The binder covers a surface of the target built from exposed aromatic and aliphatic side chains, carried mostly on loops and on the helices and strands beside them, together with the tail of the chain. The target is an immunity protein 35 domain-containing protein from Saprospira, and the sequence used here may be just one domain of it. All structures and binding outcomes below come from computational prediction rather than measurement.

Target: MDTKEYEEAKEIVLQEIRRRESTLGELAIVDELSVILNWGVIFVWNSSKFLETKDPKDACYGNVPILVDLKTKDKIYLHFADAEDFLVGTLVRNYAAKHGYPIPVNLDSLLDKL

Starting binder: SKEEMREALYEFIVKYGAVGLFASKKALKELKDKSEEAYEFIMRIRNKMKKGESYKEDIEELLKIIE

Here is the predicted structure of the unmutated complex.
């Protein structure tokens, strides 16, 4: 993926999560956990403190991953509860199908790090 | 055992963070294989999230278990 395209999508998510910092403290995206698709990027975020300390007391809970559609620049919150099988992969597949985007055959493998 | 449950929950949260509550099939299977009791605890929280119910007390309990 083009670094410029990735950073542009990342900035969209950073602006989105900054709204929660007054309640949750400093937040950061975990680039190592990002899931890159031909048409989108799934971003994972948590408190900067948890990412440093790895102490469960410092973690955010309910920090839903955010999918950015690279073509529309839309943000999609991946609430697993919106899927019949409680799986994020189903949300990604449904979104891709709705928009005519390709679904990687290895999607489940790509999502294993989440 | 309670020690198996504690270790499984701690490792799950550290490895997957709070994203573990939105975890992949693989993450949930690993948790269940390690401790069915830990899996059932996480599934209880996930079911509350699905229903829009509060899970704040469950997170507090989680943090006590893994202390």
């Amino acid at each position: 993926m083009d670094t410029k395209e990735y950073e542009e999508a990342k900035e969209i998510v950073l602006q989105e999560i900054r709204r929660r910092e007054s309640t949750l403290g400093e937040l950061a995206i975990v680039d190592e956990l990002s899931v890159i698709l031909n048409w989108g990027v799934i971003f994972v975020w948590n408190s900067s403190k948890f990412l440093e300390t790895k102490d469960p007391k410092d973690a955010c809970y309910g920090n839903v991953p955010i999918l950015v559609d690279l073509k529309t620049k839309d943000k999609i919150y991946l609430h697993f509860a919106d899927a019949e099988d409680f799986l994020v992969g189903t949300l990604v597949r449904n979104y891709a199908a709705k928009h005519g985007y390709p679904i990687p055959v290895n999607l489940d493998s790509l999502l294993d790090k989440l | 055992s309670k020690e198996e449950m504690r270790e499984a929950l701690y490792e799950f949260i550290v490895k997957y963070g709070a994203v573990g509550l939105f975890a992949s099939k693989k993450a949930l299977k690993e948790l269940k294989d390690k401790s069915e009791e830990a899996y059932e605890f996480i599934m209880r929280i996930r079911n509350k999230m699905k229903k829009g119910e509060s899970y704040k007390e469950d997170i507090e309990e989680l943090l006590k278990i893994i202390e």

The binder has 67 residues and four helices. Initially, its first and fourth helices meet the target's Pro56 and Tyr61. The loop after the first helix lies across the target's Val64, Pro65 and Phe80, the second helix reaches Leu87 and Asp112, and the third approaches Phe80, Ala81 and Phe86. Each round makes one or more substitutions in the baseline, meaning the best design so far, and is judged against it.

## Round 1: A18L

The predicted verdict on A18L is reduced binding. The binder's Ala18, in the first helix, rests against the target's Tyr61. With leucine there, no reliable pose emerges, so the new contacts cannot be read. A plausible inference is that this spot suits a methyl group better than a branched side chain. The baseline stays.

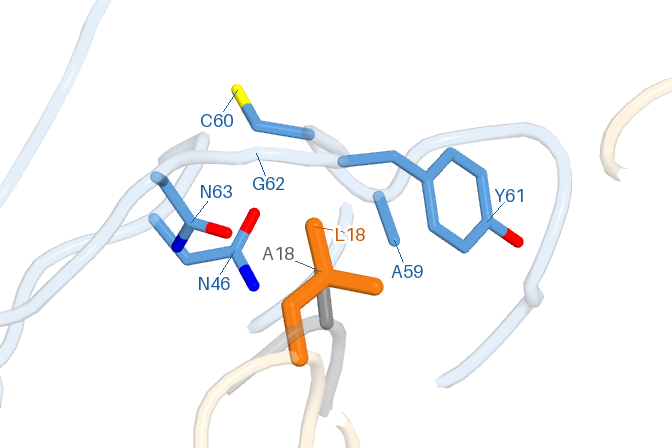
A18L near the target's Asn46, Tyr61 and Asn63, with the old side chain in gray, the new one in orange and target residues in blue. These views use one predicted model apiece and draw its polar contacts as dashes; only those that persist from model to model count as bonds in the text.

## Round 2: A18L and L21E

If the binder undergoes A18L and L21E, its complex with the target is expected to form less readily. Leu18 does reach the target's Tyr61, but loop residue 21, now a charged glutamate, leaves that ring for Val64. The binder's Ile13 also loses Tyr61, and Val19 loses the target's Val44 and Leu114, although Phe22 picks up Leu114. Poorer nonpolar coverage may explain the result, and neither substitution is kept.

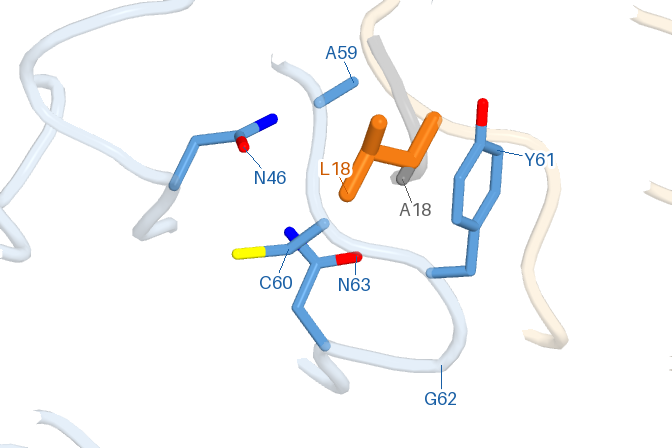
A18L beside the target's Asn46, Tyr61 and Asn63.

## Round 3: F22K

The predicted consequence of F22K is roughly preserved binding. The binder's Phe22 spreads over the target's Gly62, Val64, Pro65 and Phe80. Lysine, whose long stem is nonpolar, retains Val64 and Phe80, while the binder's Arg46 and Lys50 let go of the target's Phe86. The aromatic ring seems to contribute less than its contacts suggest. With no clear gain, the baseline stands.

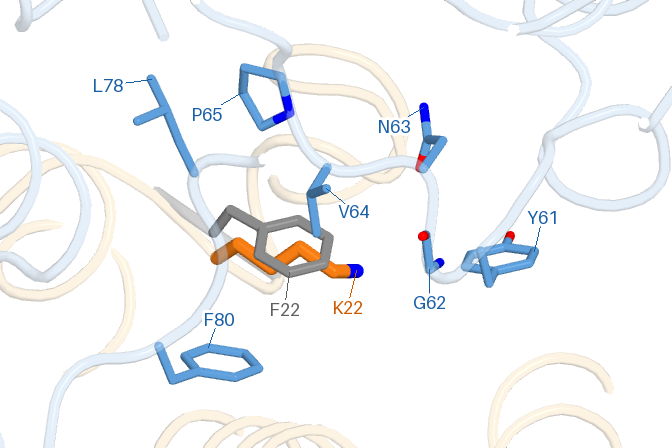
F22K among the target's Gly62, Val64, Pro65 and Phe80.

## Round 4: R44K

With R44K, predicted binding improves. The binder's position 44 is in the third helix, and neither arginine nor lysine makes lasting contact with the target from there. The positive charge is conserved, and the contacts offer no explanation for the gain. R44K enters the baseline.

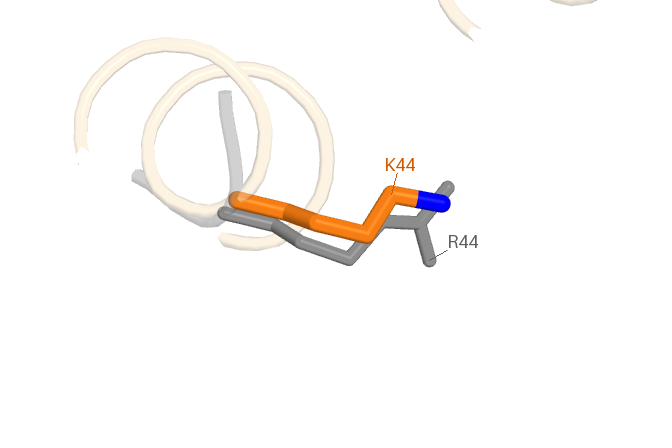
R44K, with no target residue near enough to be drawn.

## Round 5: F22G

The F22G variant's modelled grip on the target is tighter than before. Glycine gives up the ring's broad contact with the target, from Gly62 through Pro65 and around Phe80, and only grazes Phe80. Other binder residues step in: Ile13 meets the target's Phe50, Val19 meets Pro65, and the backbone of Gly20 hydrogen-bonds to Asn63.

Since lysine was also tolerated, the ring is apparently dispensable. Glycine's small size and backbone freedom may let the loop settle closer. F22G is carried forward.

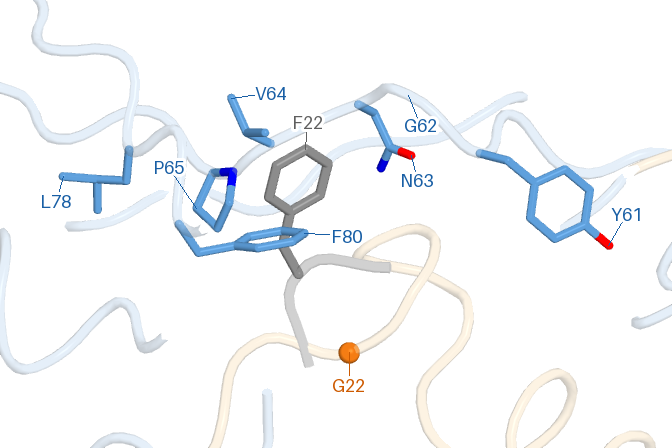
F22G near the target's Asn63, Val64, Pro65 and Phe80.

## Round 6: Y10F and N47D

The computed verdict on Y10F with N47D is greatly reduced binding. In the first helix, Phe10 lacks tyrosine's hydroxyl but still lies against the target's Pro56. In the third, Asp47 adds a negative charge and skims the target's Phe86 as asparagine did.

The losses appear elsewhere: the binder's Ala18 drops its backbone hydrogen bond to the target's Asn46, Val19 leaves Val44, and Ala23 leaves Val88. The local contacts do not reveal which substitution is responsible, and both are discarded.

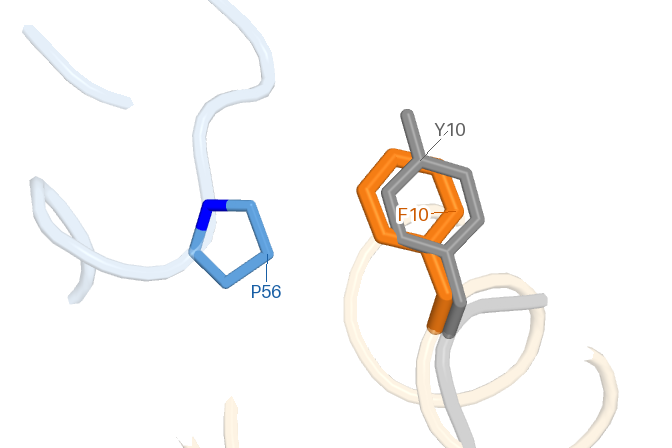
Y10F beside the target's Pro56.

## Round 7: V19A and E36P

If the binder undergoes V19A and E36P, the complex is predicted to form more readily. Val19, at the end of the first helix, presses on the target's Val44, Pro65 and Leu114, whereas alanine only brushes Val44, Asn63, Val64 and Pro65. The binder's Gly20 loses its bond to Asn63, Ala23 loses Val88, and Met43 loses Phe86.

Position 36 stays clear of the target, though proline could steady the start of the third helix. The contacts do not account for the gain, and neither substitution can be credited alone. Both join the baseline.

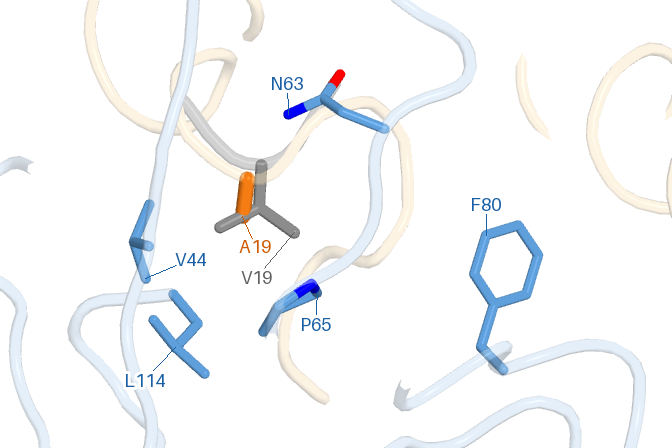
V19A among the target's Val44, Asn63, Pro65 and Leu114.

## Round 8: A19V and A27S

The expected consequence of A19V with A27S is weakened binding. The restored valine lands on the target's Tyr61, away from its earlier partners. In the second helix, Ser27 hydrogen-bonds to the backbone of the target's Asp112 and Leu114, where alanine merely grazed Leu114.

The binder's Tyr10 and Val14 reach the target's Lys54, but Ile13 loses Tyr61 and the Ala18 backbone loses Asn46 and Asn63. The new contacts seem a poor trade for the first helix's original seating, and the baseline is unchanged.

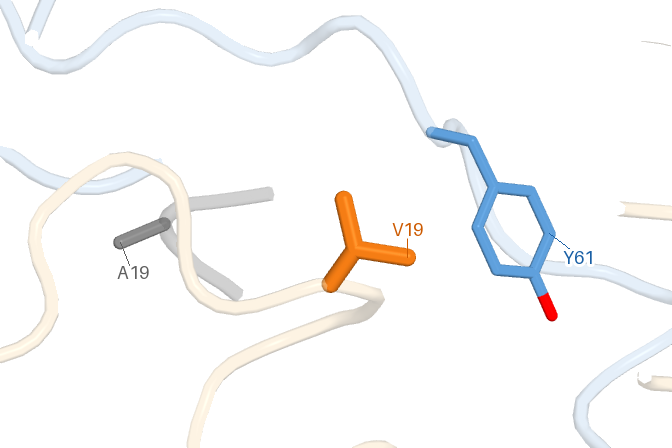
A19V beside the target's Tyr61, with the old binder laid onto the new pose.

## Round 9: Y16K

With Y16K, modelled binding weakens. The binder's Tyr16, in the first helix, lies against the target's last residue, Leu114. Lysine keeps that contact and adds a hydrogen bond to the backbone of Lys113, but the binder's Ile13 parts from the target's Phe50. A flexible chain may support this helix less well than the tyrosine ring does. Tyr16 stays.

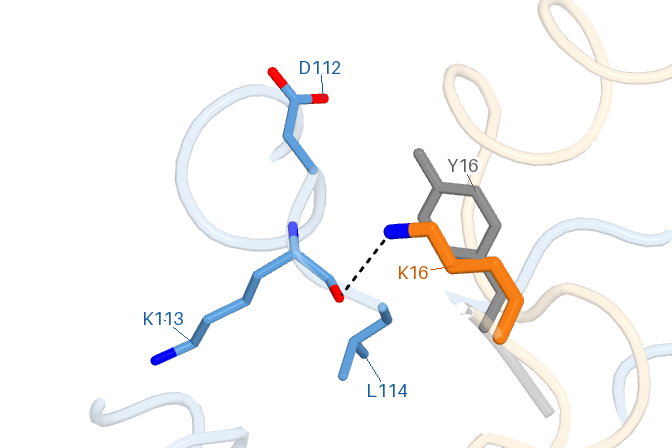
Y16K near the target's Asp112, Lys113 and Leu114.

## Round 10: Y16W

The Y16W variant's predicted grip is far looser than before. Tryptophan reaches beyond the target's Leu114 to Pro65 and Val88, and the binder changes position. Its Ala18 replaces Ile13 on the target's Tyr61, and the backbones of Gly17 and Ala18 lose their hydrogen bonds to Asn46. The larger ring probably displaces the helix. Taken with lysine, this suggests that shape matters here as well as aromatic character, and tyrosine is retained.

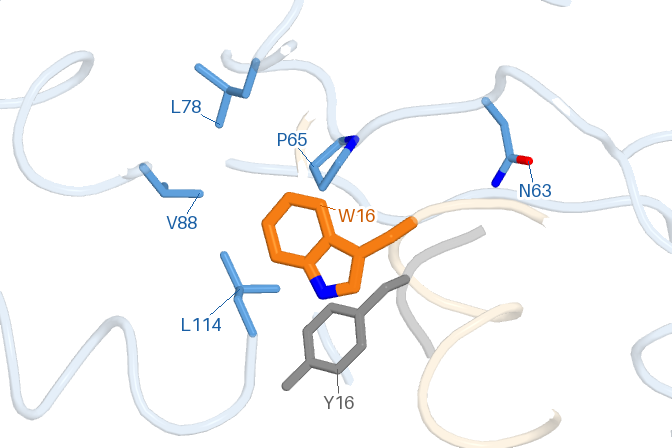
Y16W near the target's Pro65, Val88 and Leu114, with the old binder laid onto the new pose.

## Round 11: K50E

The predicted verdict on K50E is essentially unchanged binding. The binder's Lys50, in the third helix, touches the target's Ala81 and Phe86, and glutamate keeps only Ala81. The binder's Arg46 also leaves Phe86, while Tyr16 and Ser24 release the target's Leu114 and Ala23 takes it up. Tolerance of a charge reversal suggests that the positive charge matters little here. The baseline stands.

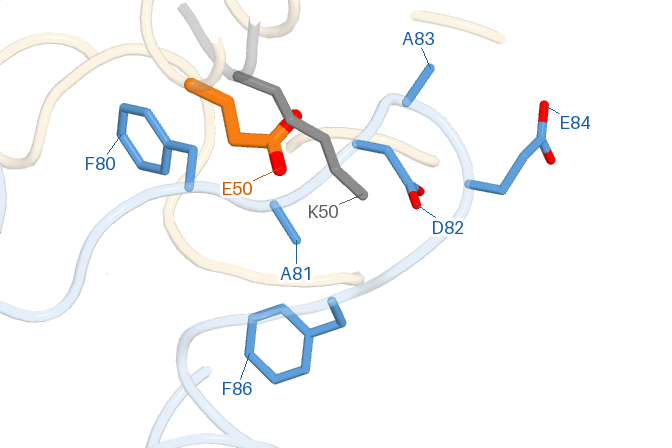
K50E beside the target's Ala81, Asp82, Glu84 and Phe86.

## Round 12: L62K

If the binder undergoes L62K, the complex is expected to form far less readily. Leu62, in the fourth helix, sits against the target's Tyr61. The lysine variant yields no trustworthy pose, so any explanation is tentative. A charge here may spoil the nonpolar seat for the target's ring, or disturb the binder's own helix packing. Leucine remains.

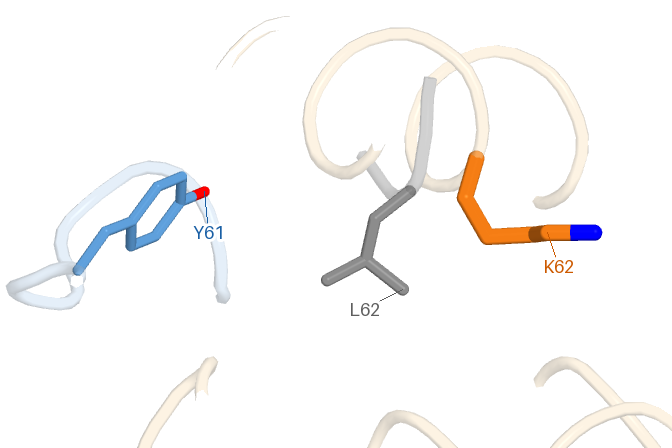
L62K next to the target's Tyr61.

## Round 13: I66Y

The computed consequence of I66Y is sharply weakened binding. Near the end of the fourth helix, tyrosine touches the target's Pro56 as isoleucine did, but the binder shifts. Its Tyr10 loses Pro56, Ile13 yields Tyr61 to Ala18, and the Gly17 backbone loses Asn46. The bulky ring probably crowds a proline already shared by several binder side chains. The substitution is dropped.

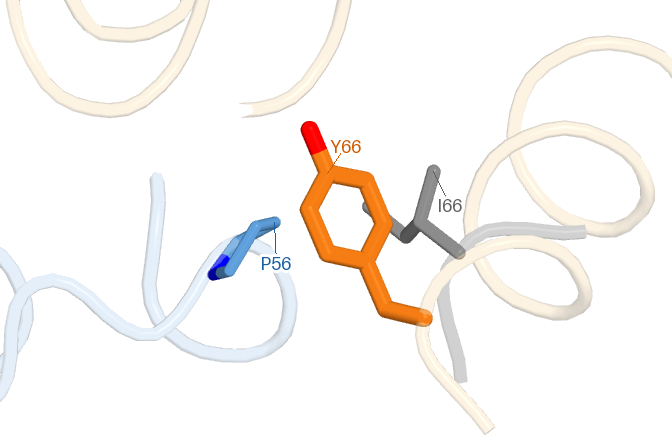
I66Y beside the target's Pro56.

## Round 14: D33E and K50G

With D33E and K50G, predicted binding improves. Position 33, in the second helix, keeps its charge and has no lasting target contact either way. Gly50 gives up the target's Phe86 and only skims Ala81. The binder's Ala23 gains the target's Phe80, while Ser24 loses its hold on Asp112 and Leu114 in this comparison.

As with glutamate earlier, Lys50 looks expendable. Removing it may let the binder settle toward Phe80, but its effect cannot be separated from that of D33E. Both enter the baseline.

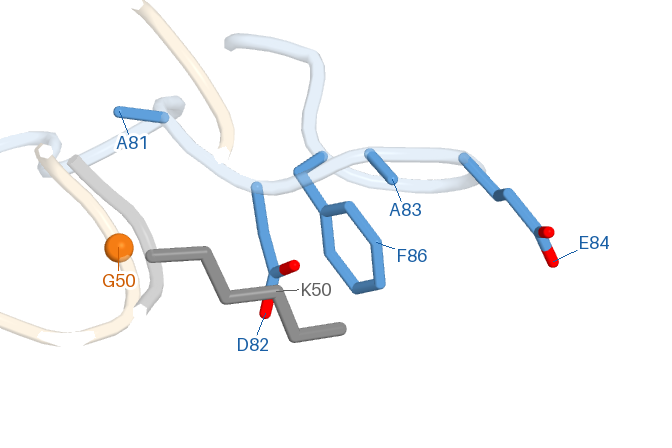
K50G near the target's Ala81, Asp82 and Phe86.

## Round 15: A19V and L21H

The modelled grip of the A19V and L21H variant is much looser than before. Ala19 in the current baseline nestles against the target's Val44 and Leu114, whereas valine again turns up on Tyr61. His21 abandons that ring for the target's Gly62, Asn63, Val64 and Phe80.

The whole binder moves. Its Ser24 regains the target's tail, but Ile13 loses Phe50 and Tyr61, and Ala18 loses its backbone bond to Asn46. Like glutamate, histidine may be too polar to take leucine's place, though neither was tried alone. The baseline stays.

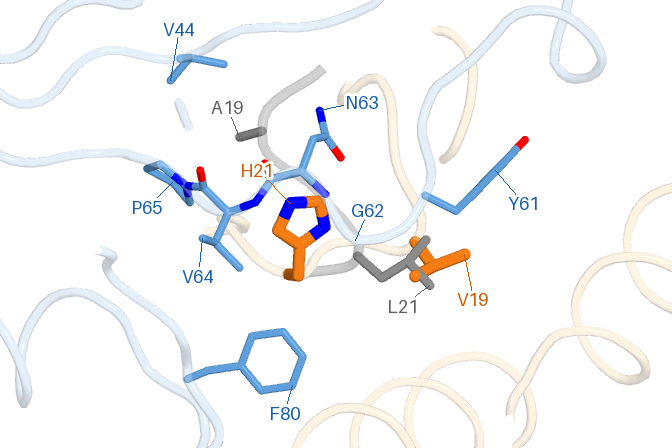
L21H and A19V among the target's Val44, Tyr61, Asn63, Val64 and Phe80.

## Round 16: A23F

The predicted verdict on A23F is reduced binding. In the binder's loop, Ala23 touches the target's Phe80 and makes a main-chain hydrogen bond with the backbone of Val88. Phenylalanine covers Val64, Pro65 and Phe80 but lacks that bond, although the binder's Ser24 bonds to the backbone of Asp112 and Leu114. The ring may hold the loop too far out for pairing with Val88. Alanine is kept.

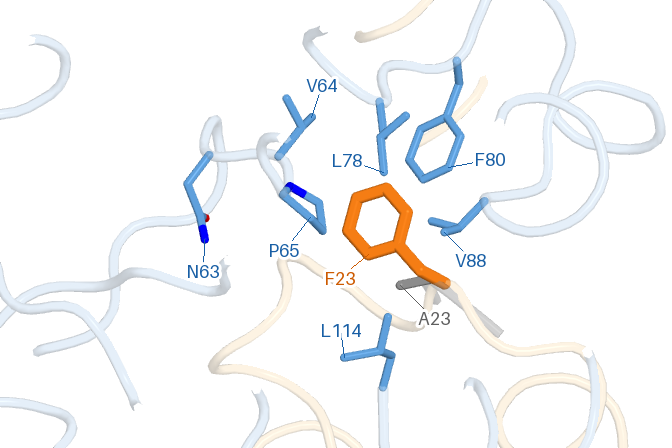
A23F among the target's Val64, Pro65, Phe80 and Val88.

## Round 17: Y10I and I66L

If the binder undergoes Y10I and I66L, the complex is predicted to form less readily. Both original residues touch the target's Pro56. Leu66 still does, but the shorter Ile10 makes no lasting contact. The binder's Leu63 also leaves Pro56, and Ala18 loses its backbone bond to Asn46. Thinner coverage of the proline is a plausible cause, though the blame cannot be divided. Neither substitution is retained.

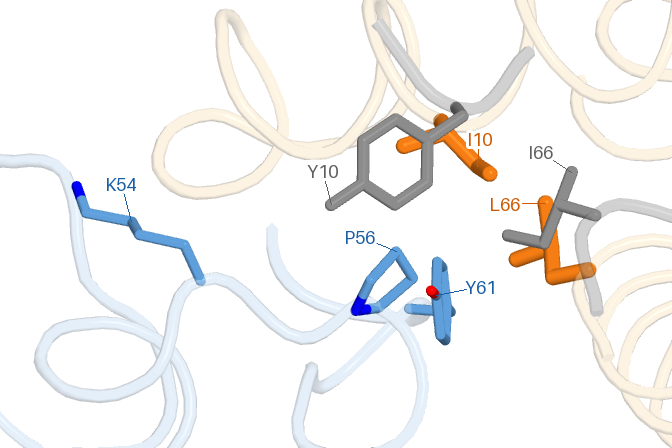
I66L and Y10I around the target's Lys54, Pro56 and Tyr61.

## Round 18: A23Y

The expected consequence of A23Y is weakened binding. Tyrosine only brushes the target's Phe80, Leu87 and Leu114, and the backbone bond with Val88 disappears. The binder's Ala19 leaves Val44 and Leu114, and Leu21 slips from Tyr61 to Gly62. Ser24 again bonds to the target's tail without making up the loss. As with phenylalanine, the ring seems too large for this position, and Ala23 stays.

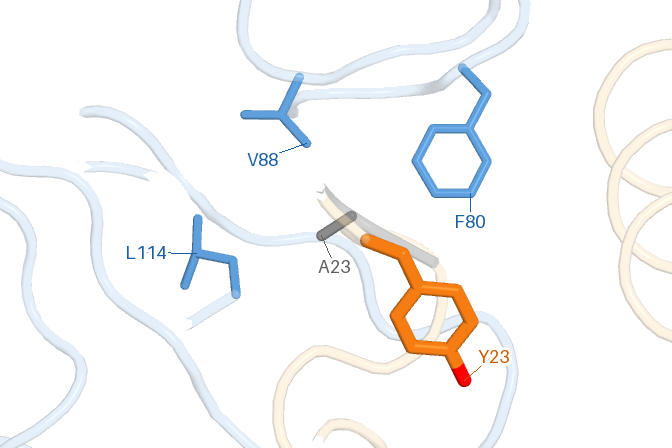
A23Y near the target's Phe80, Val88 and Leu114.

## What the target favors

The best design is the baseline from round 14, carrying V19A, F22G, D33E, E36P, R44K and K50G. It is predicted to bind far better than the starting binder, and its interface is modelled with confidence.

Final binder: SKEEMREALYEFIVKYGAAGLGASKKALKELKEKSPEAYEFIMKIRNKMGKGESYKEDIEELLKIIE

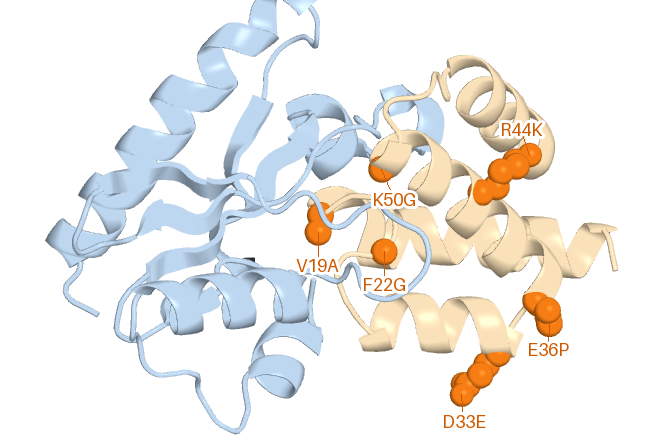
The final complex, with the target in pale blue, the binder in pale orange and side chains that differ from the start as orange spheres.

The predictions favor a fitted, largely nonpolar cover for the target's Pro56 and Tyr61. The binder's Tyr10, Ile13, Leu63 and Ile66 surround the proline, while Ile13, Leu21 and Ile59 meet the tyrosine, with Leu62 best left as leucine. Ile13 also reaches the target's Phe50, and Tyr16 suits Leu114 better than either alternative tried.

From the end of the first helix into the loop, they favor small residues that let the backbone approach. The binder's Gly17 and Ala18 hydrogen-bond to the target's Asn46, and Ala18 also to Asn63. Ala19 fits against Val44 and Leu114, glycine is preferred at 22, and Ala23 touches Phe80 while pairing with the Val88 backbone.

Longer side chains serve at the edges, though these went untested. The binder's Lys25 forms a salt bridge with the target's Asp108, Lys26 lies against Asp112, Met43 meets Ala83, and Arg46 rests on Phe80 while bonding to the Asp82 backbone. Position 50 appears to need no side chain.

The predictions argue against extra bulk at binder positions 16, 18, 23 and 66, against lysine at 16 or 62 and, less certainly, against polar residues at 21. Above all, they disfavor new contacts gained at the expense of Ile13's packing or the backbone bonds to the target's Asn46 and Val88.